Mutating a nanobody against the BTB domain of inhibitor of Bruton tyrosine kinase

A tyrosine on one of the target's helices stands out at this site, with a cluster of nanobody residues gathered around it. The target is the BTB domain of human inhibitor of Bruton tyrosine kinase. Every structure and binding effect here is a computed estimate, and none has been measured.

Target sequence: HDVTFQVGNRLFPAHKYILAVHSDFFQKLFLSDGNTSEFTDIYQKDEDSAGCHLFVVEKVHPDMFEYLLQFIYTDTCDFLT

Starting nanobody: QVQLQESGGGLVQAGGSLRLSCTVSGRTYSISATGWFRQAAGKGREFVAAMQWGNGPPYHTDSVKGRFTISKDSAKNTMYLQMNSLKPEDTAVYYCAHLDLYLGGGRLRLDYNWGQGTQVTVSS

This is the structural model for those sequences.
């Protein structure tokens, strides 16, 4: 994992490459290099020099965010069960 | 901006059926999902079902699997929740929610919106 999303009290570790390949939103987010001033309700905490970036996602229910991430990751995953 | 309008709630006897509708105006072609939450009196909002507007599987929470079915009509920008075999414990305000990874209008955002809710009451 090279990125983590904090949504409320929940943490979602993820992979920048997977998200960016499937989503222009995430591609632009990760290319912003910590400058999230163009983004609303998502911002990067200044704690990324350790090789893992932390983004805070505001106002979104964690279960909905989880569903969206799982959809992006879904290929042959058994997430349907 | 995305706007949501719910309809289809009401009073129904146990064992009955209702179909909820959520029209999602202003939806983009970005990655997005629309889903249903419900809130019973004195409880938090519970995630019930969700579906994205592209290909991919729906989600249903365990307590409604086999009874509720989420579906969509992309031409009408409408997401449906078909609720069958309703039980008194399904009584709640049902909210439609939409999460969009928005890429337009000079702004990049997580566009997250709720409807105003529709009451579903299941009498025993």
């Amino acid at each position: 994992h090279d990125v983590t999303f904090q949504v409320g009290n929940r943490l979602f570790p993820a992979h920048k490459y997977i998200l960016a390949v499937h989503s222009d939103f995430f591609q632009k987010l990760f290319l912003s290099d910590g400058n999230t001033s163009e983004f609303t309700d998502i911002y990067q905490k200044d704690e990324d020099s350790a090789g893992c970036h932390l983004f805070v996602v505001e106002k979104v229910h964690p279960d909905m965010f989880e569903y969206l991430l799982q959809f992006i990751y879904t290929d042959t995953c058994d997430f349907l069960t | 901006q995305v706007q949501l309008q719910e309809s289809g709630g009401g009073l129904v006897q146990a064992g009955g059926s209702l179909r909820l509708s959520c029209t999602v105006s202003g939806r983009t072609y970005s990655i997005s999902a629309t889903g249903w939450f419900r809130q019973a009196a004195g409880k938090g909002r519970e995630f019930v079902a969700a579906m994205q507007w592209g290909n991919g599987p729906p989600y249903h929470t365990d307590s409604v699997k086999g009874r509720f079915t989420i579906s969509k009509d992309s031409a009408k920008n409408t997401m449906y929740l078909q609720m069958n075999s309703l039980k008194p414990e399904d009584t709640a305000v049902y909210y439609c929610a939409h999460l969009d990874l928005y890429l337009g209008g000079g702004r990049l955002r997580l566009d997250y919106n709720w409807g105003q809710g529709t009451q579903v009451t299941v009498s025993s």

Numbering runs sequentially along each chain, without an antibody scheme. The target's tyrosine, Tyr67, meets the binder's CDR1, CDR2 and framework. CDR3 covers a hydrophobic patch that includes target Phe25, Val60, Met64 and Leu68, then follows a target loop from Glu38 to Thr40. Every mutation is in the binder, and each design is compared with the parent, the best design so far.

Design 1. Gly56 in CDR2 only grazes target Phe71. True or false: G56F strengthens predicted binding? Prediction: false; binding is essentially unchanged. The new ring rests against target Tyr67, Gln70, Phe71 and Thr74, so there appears to be room here but little to gain by filling it. The parent keeps glycine.

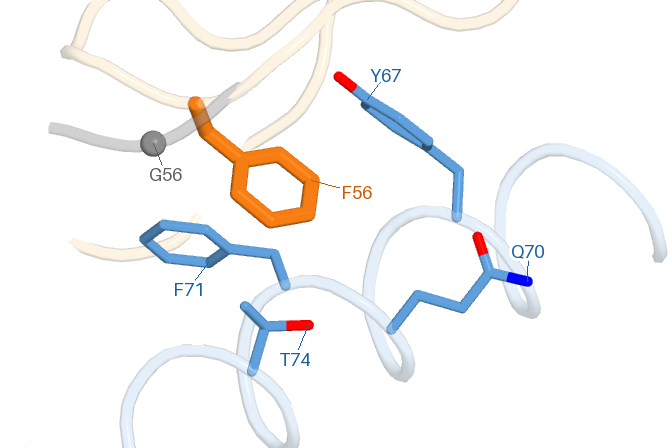
G56F beside target Tyr67, Gln70, Phe71 and Thr74, with the old side chain gray, the new one orange and target residues blue. The close-ups each come from a single predicted structure, whose polar contacts are dashed; only those that persist from model to model count as bonds in the text.

Design 2. Leu99 in CDR3 sits against target Val60, Met64 and Leu68. What is the likely effect of L99Y? Prediction: likely a large loss in binding. The variant cannot be placed reliably on the target. Tyrosine may be too bulky and polar for this hydrophobic spot, and leucine stays.

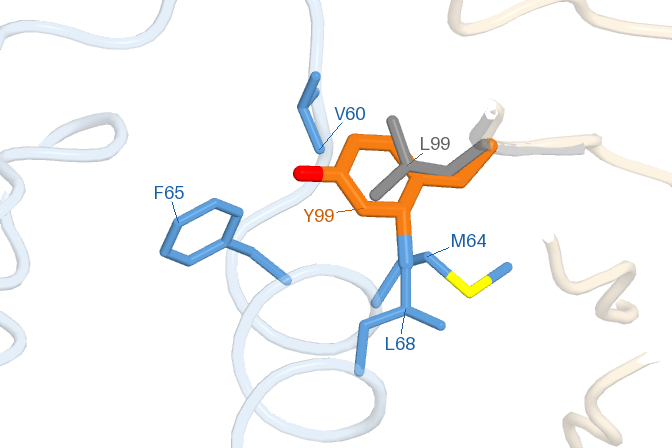
L99Y with target Val60, Met64, Phe65 and Leu68.

Design 3. L99T puts a smaller residue in place of the same leucine, amid target Val60, Met64 and Leu68. What is the best estimate: does it strengthen, weaken or preserve binding? Prediction: it weakens binding greatly, by this estimate. Again no dependable complex emerges. With both larger and smaller replacements rejected, the site seems to need leucine's shape and nonpolar character.

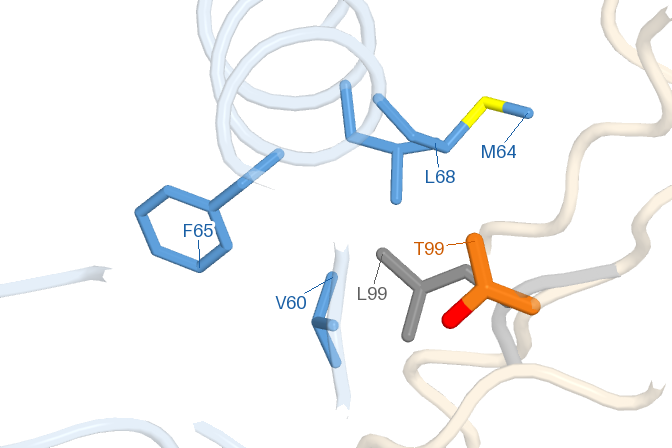
L99T among target Val60, Met64, Phe65 and Leu68.

Design 4. Leu103 in CDR3 touches target Asp24 and Phe25. Is the L103M variant predicted to strengthen or weaken binding? Prediction: neither; binding stays about the same. Methionine keeps both contacts and also reaches target Lys28. This partly polar edge of the site is probably undemanding, and the parent is retained.

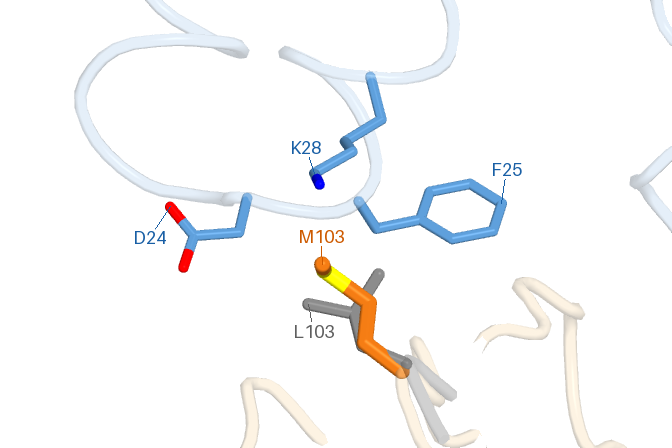
L103M next to target Asp24, Phe25 and Lys28.

Design 5. Leu101 in CDR3 nestles against target Phe25, Phe26 and Leu68. Should we expect L101Y to boost binding? Prediction: no, expect a decline. Tyrosine keeps those partners and adds target Ile72, but binder Ile31 loses touch with target Ser23 and Leu68. The larger ring may crowd its neighbour, so leucine remains.

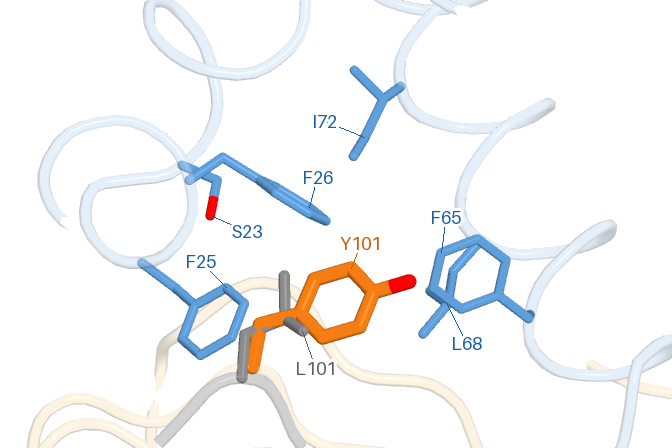
L101Y with target Phe25, Phe26, Leu68 and Ile72.

Design 6. In CDR2, Asn55 brushes target Phe71 and Tyr59 leans on target Tyr67. What does N55D/Y59N do to predicted affinity? Prediction: it lowers it. Asp55 remains peripheral, and Asn59 still touches Tyr67. Losing an aromatic partner for that tyrosine is a plausible cost, though the new charge could also matter. Neither mutation is kept.

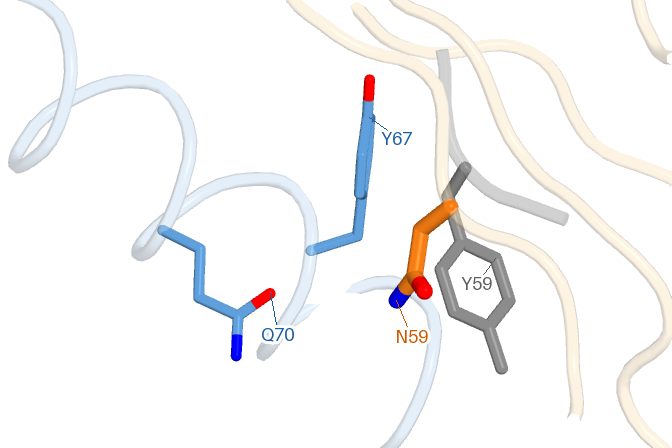
Y59N near target Tyr67 and Gln70.

Design 7. Leu101 contacts target Phe25, Phe26 and Leu68. Leu110, also in CDR3, contacts target Phe25, Ile42 and Val57 and forms a backbone hydrogen bond with Thr40. True or false: L101S/L110I strengthens predicted binding? Prediction: false; binding gets weaker. Ser101 reaches only Phe25, while Ile110 loses Val57 and the hydrogen bond. Either loss could explain the decline, and both leucines stay.

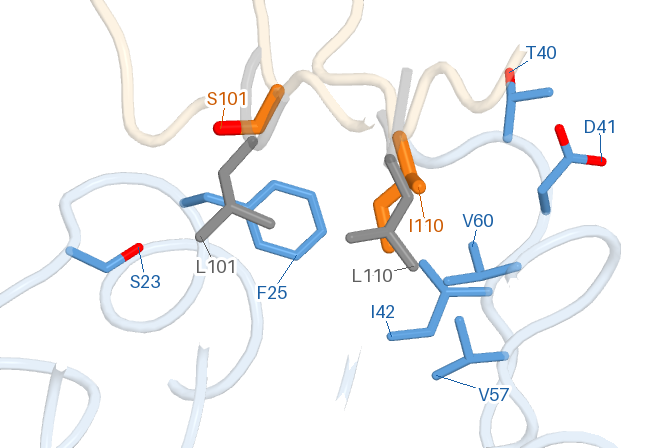
L101S/L110I with target Phe25, Thr40, Ile42 and Val57.

Design 8. Gly56 lies at the fringe of target Phe71, while Leu99 meets target Val60, Met64 and Leu68. What is the likely effect of G56K/L99I? Prediction: likely a severe loss in binding. The complex becomes too uncertain to assign contacts, and the pair is dropped. Isoleucine branches closer to the backbone than leucine, which could spoil a tight fit, but the lysine may share the blame.

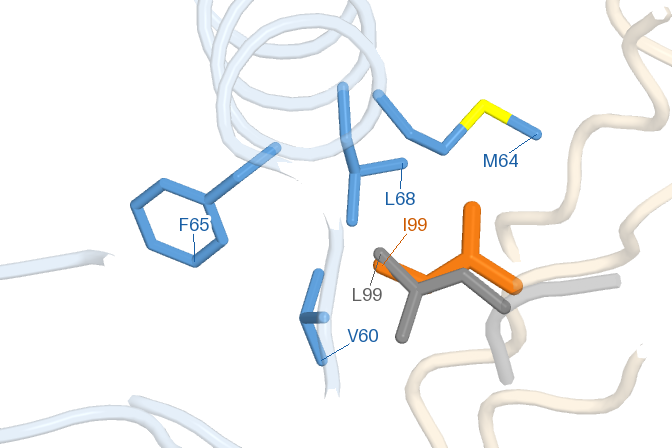
L99I against target Val60, Met64, Phe65 and Leu68.

Design 9. L103R puts a positive charge where leucine touches target Asp24 and Phe25. By the best estimate, is binding strengthened, weakened or preserved? Prediction: preserved, by this estimate. Arginine gives up those contacts and sits near the like charge of target Lys28. That this costs so little suggests a tolerant position, as methionine does. The parent is unchanged.

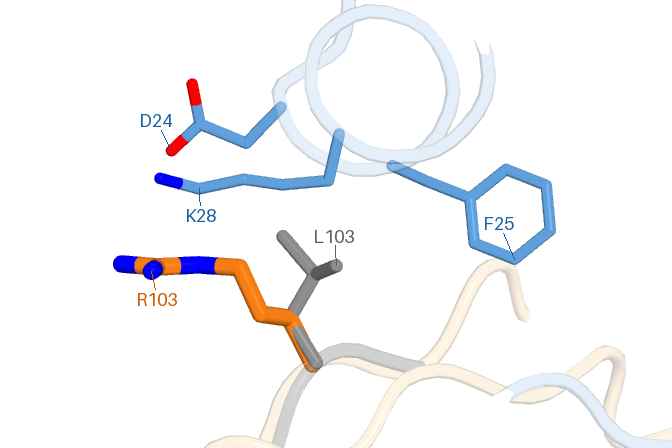
L103R beside target Asp24, Phe25 and Lys28.

Design 10. Leu108 in CDR3 rests on target Lys28 and Phe39, and its backbone hydrogen-bonds to those of Glu38 and Thr40. Is L108D predicted to strengthen or weaken binding? Prediction: it strengthens binding. Aspartate keeps these interactions and forms a salt bridge with Lys28, despite the nearby negative charge of Glu38. Binder Leu103 also gains contact with Lys28, and Leu110 with target Val60. The salt bridge may contribute, or leucine may simply fit poorly here. This design becomes the parent.

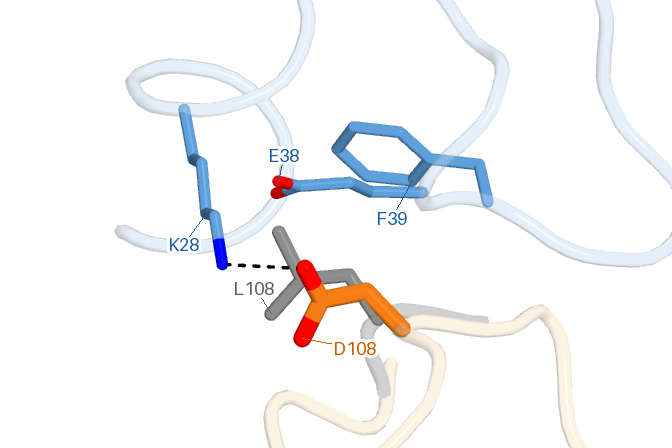
L108D with target Lys28, Glu38 and Phe39.

Design 11. Ala50 in CDR2 lies against target Tyr67. Should we expect A50W to boost binding? Prediction: no, expect a steep decline. The nanobody no longer has a credible placement. Alanine's methyl group already reaches the tyrosine, which probably leaves no space for tryptophan, and alanine stays.

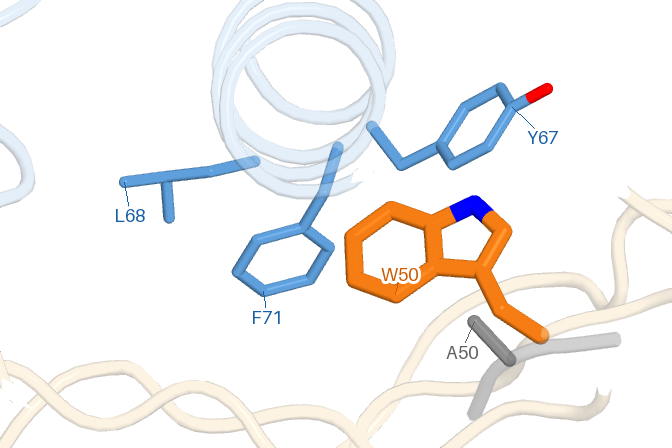
A50W near target Tyr67, Leu68 and Phe71.

Design 12. The parent's Asp108 pairs with target Lys28, touches Phe39 and makes backbone bonds to Glu38 and Thr40. What does D108M do to predicted affinity? Prediction: it leaves it about the same. Methionine still touches Lys28 and Phe39 and keeps the Thr40 bond, but loses the salt bridge and the Glu38 bond. The charge pair therefore seems dispensable, perhaps offset by flexible packing and the removal of repulsion from Glu38. Asp108 carries forward.

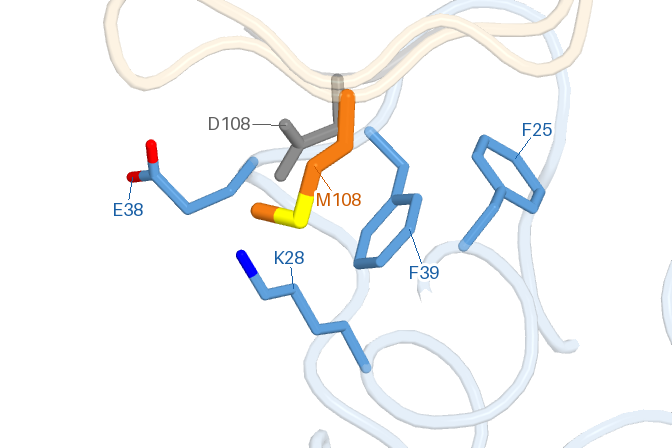
D108M with target Phe25, Lys28, Glu38 and Phe39.

Design 13. Leu101 occupies the patch formed by target Phe25, Phe26 and Leu68. True or false: L101P strengthens predicted binding? Prediction: false; binding gets far weaker. No trustworthy binding arrangement is found. Proline has less reach and restricts the backbone, so it may both vacate the patch and distort CDR3. Leucine is retained.

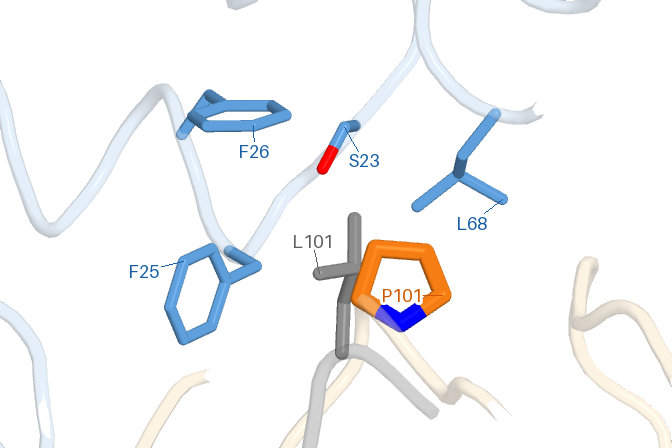
L101P laid onto the parent's pose, with target Phe25, Phe26 and Leu68.

Design 14. Leu110 now contacts target Phe25, Ile42, Val57 and Val60. What is the likely effect of L110R? Prediction: likely a major loss in binding. The variant's position on the target is unresolved, and it is set aside. A long, charged side chain is presumably a poor match for these nonpolar neighbours.

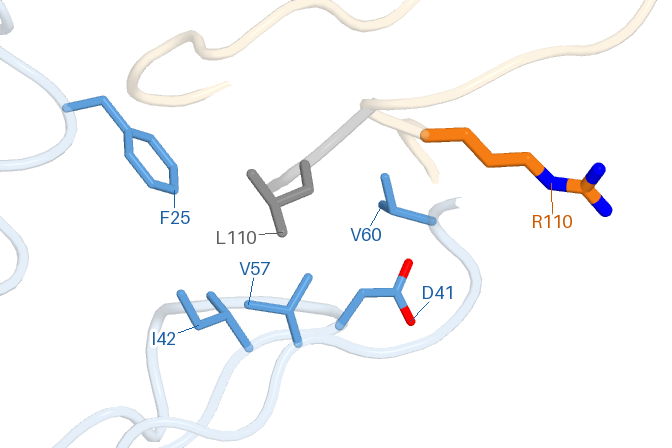
L110R laid onto the parent's pose, with target Phe25, Ile42, Val57 and Val60.

Design 15. Gly35 in CDR1 skims target Met64, and Ala50 touches target Tyr67. What is the best estimate for G35P/A50D: stronger, weaker or preserved binding? Prediction: much weaker, by this estimate. There is no reliable complex to inspect. Proline could strain the nanobody's fold, and aspartate could bury a charge against Tyr67. Their effects cannot be separated, and neither is kept.

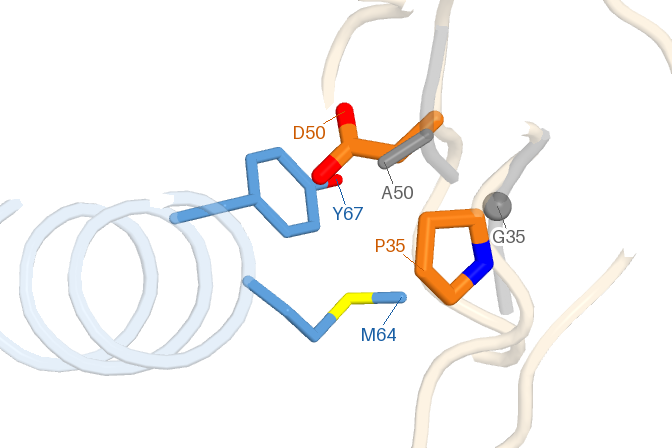
G35P/A50D laid onto the parent's pose, with target Met64 and Tyr67.

Design 16. Arg109 in CDR3 lies along target Thr40. Is R109S predicted to strengthen or weaken binding? Prediction: neither; binding stays about the same. Serine makes only glancing contact with target Phe25 and Thr40, and binder Leu110 loses Val60. Arginine's length and charge thus appear unnecessary, though the parent keeps it.

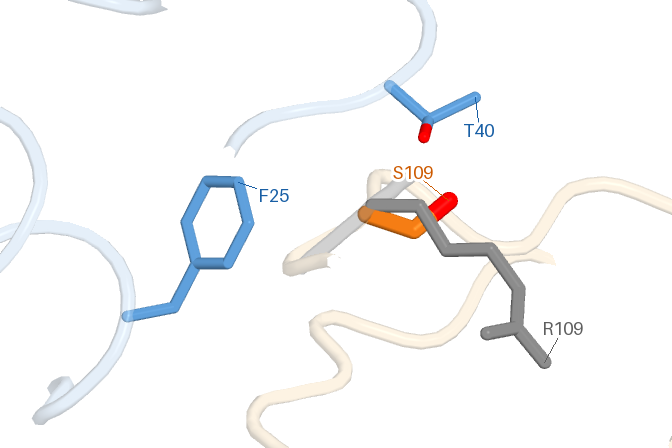
R109S near target Phe25 and Thr40.

Design 17. Gln52 in CDR2 touches target Phe71 and has a backbone hydrogen bond with Tyr67. Leu110 meets target Phe25, Ile42, Val57 and Val60. Should we expect Q52N/L110P to boost binding? Prediction: yes, a boost is likely. Asn52 keeps both interactions. Pro110 holds Ile42, Val57 and Val60 and trades Phe25 for target Asp41, while binder Tyr112 gains target His61. Proline may steady CDR3 while remaining nonpolar, but neither mutation is tested alone. Both enter the new parent.

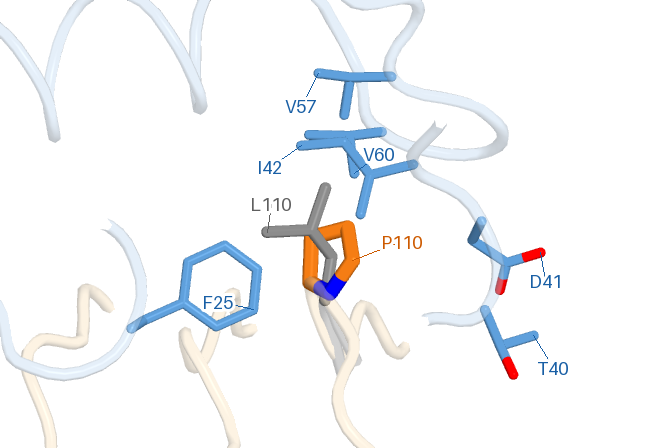
L110P with target Asp41, Ile42, Val57 and Val60.

Design 18. Arg109, now next to Pro110, still touches target Thr40. What does R109L do to predicted affinity? Prediction: it lowers it sharply. The model cannot settle on a convincing complex, and the single contact does not explain why. Since serine is tolerated in the earlier parent, this position may prefer a polar residue, or the neighbouring proline may change what fits. Arginine stays.

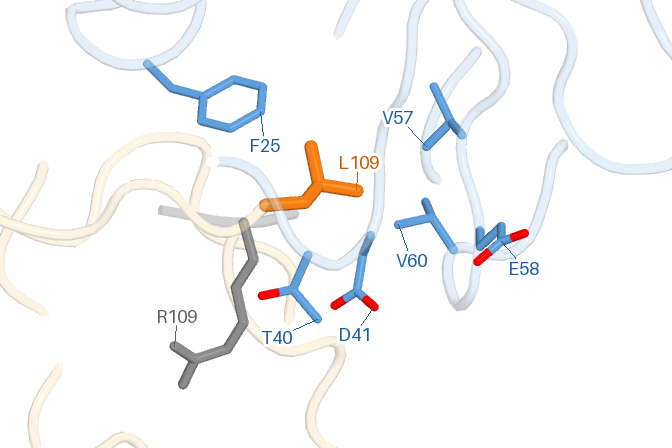
R109L with target Thr40, Asp41, Val57 and Glu58.

Design 19. Tyr112 in CDR3 lies against target Lys59, Val60, His61 and Met64. True or false: Y112F strengthens predicted binding? Prediction: true, binding improves. Phenylalanine keeps the same partners, while binder Arg109 loses contact with target Thr40. The contacts do not explain the gain, though removing a hydroxyl with no hydrogen-bond partner on the target could make the ring easier to bury. This design becomes the parent.

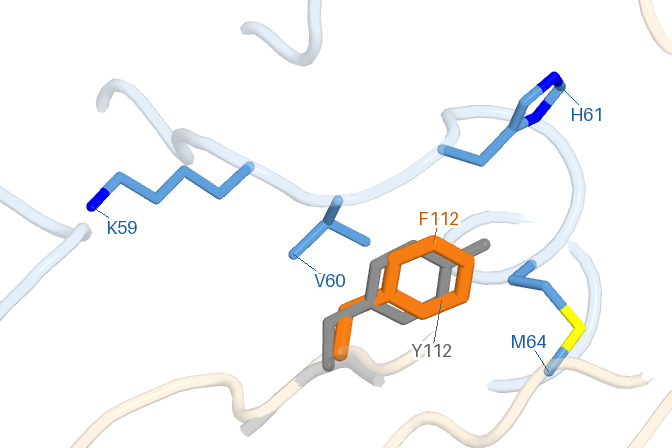
Y112F against target Lys59, Val60, His61 and Met64.

The best design overall is design 19, carrying Q52N/L108D/L110P/Y112F. It is predicted to bind far better than the starting nanobody, with a confidently modelled interface.

Final nanobody: QVQLQESGGGLVQAGGSLRLSCTVSGRTYSISATGWFRQAAGKGREFVAAMNWGNGPPYHTDSVKGRFTISKDSAKNTMYLQMNSLKPEDTAVYYCAHLDLYLGGGRDRPDFNWGQGTQVTVSS

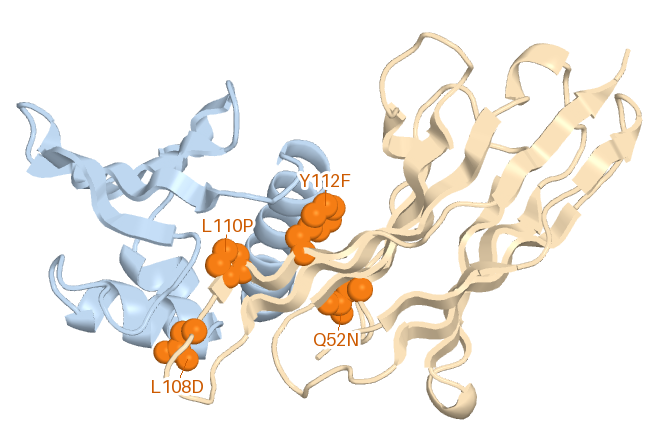
The final complex, with the target pale blue, the binder pale orange and side chains that differ from the start as orange spheres.

The predictions favor a closely fitted, nonpolar CDR3. Binder Leu99 covers target Val60, Met64, Phe65 and Leu68, and Leu101 covers Phe25, Phe26 and Leu68. No tested replacement matches either leucine. Position 110 suits a nonpolar residue facing target Ile42, Val57 and Val60, with proline favored in combination with Asn52. At 112, phenylalanine is preferred to tyrosine.

Around target Tyr67, the predictions support a small Ala50, the backbone hydrogen bonds from residues 52 and 57, and probably the aromatic Tyr59. Binder Ile31, Phe37 and Phe47 also line the interface, but their preferences are untested.

The edges allow more choice. Position 108, which pairs its backbone with target Thr40, favors aspartate or methionine beside target Lys28. Position 103 accepts leucine, methionine or arginine, and 56 accepts glycine or phenylalanine. The predictions argue against tyrosine or threonine at 99, tyrosine or proline at 101, bulk at 50, arginine at 110, and leucine at 109 beside Pro110.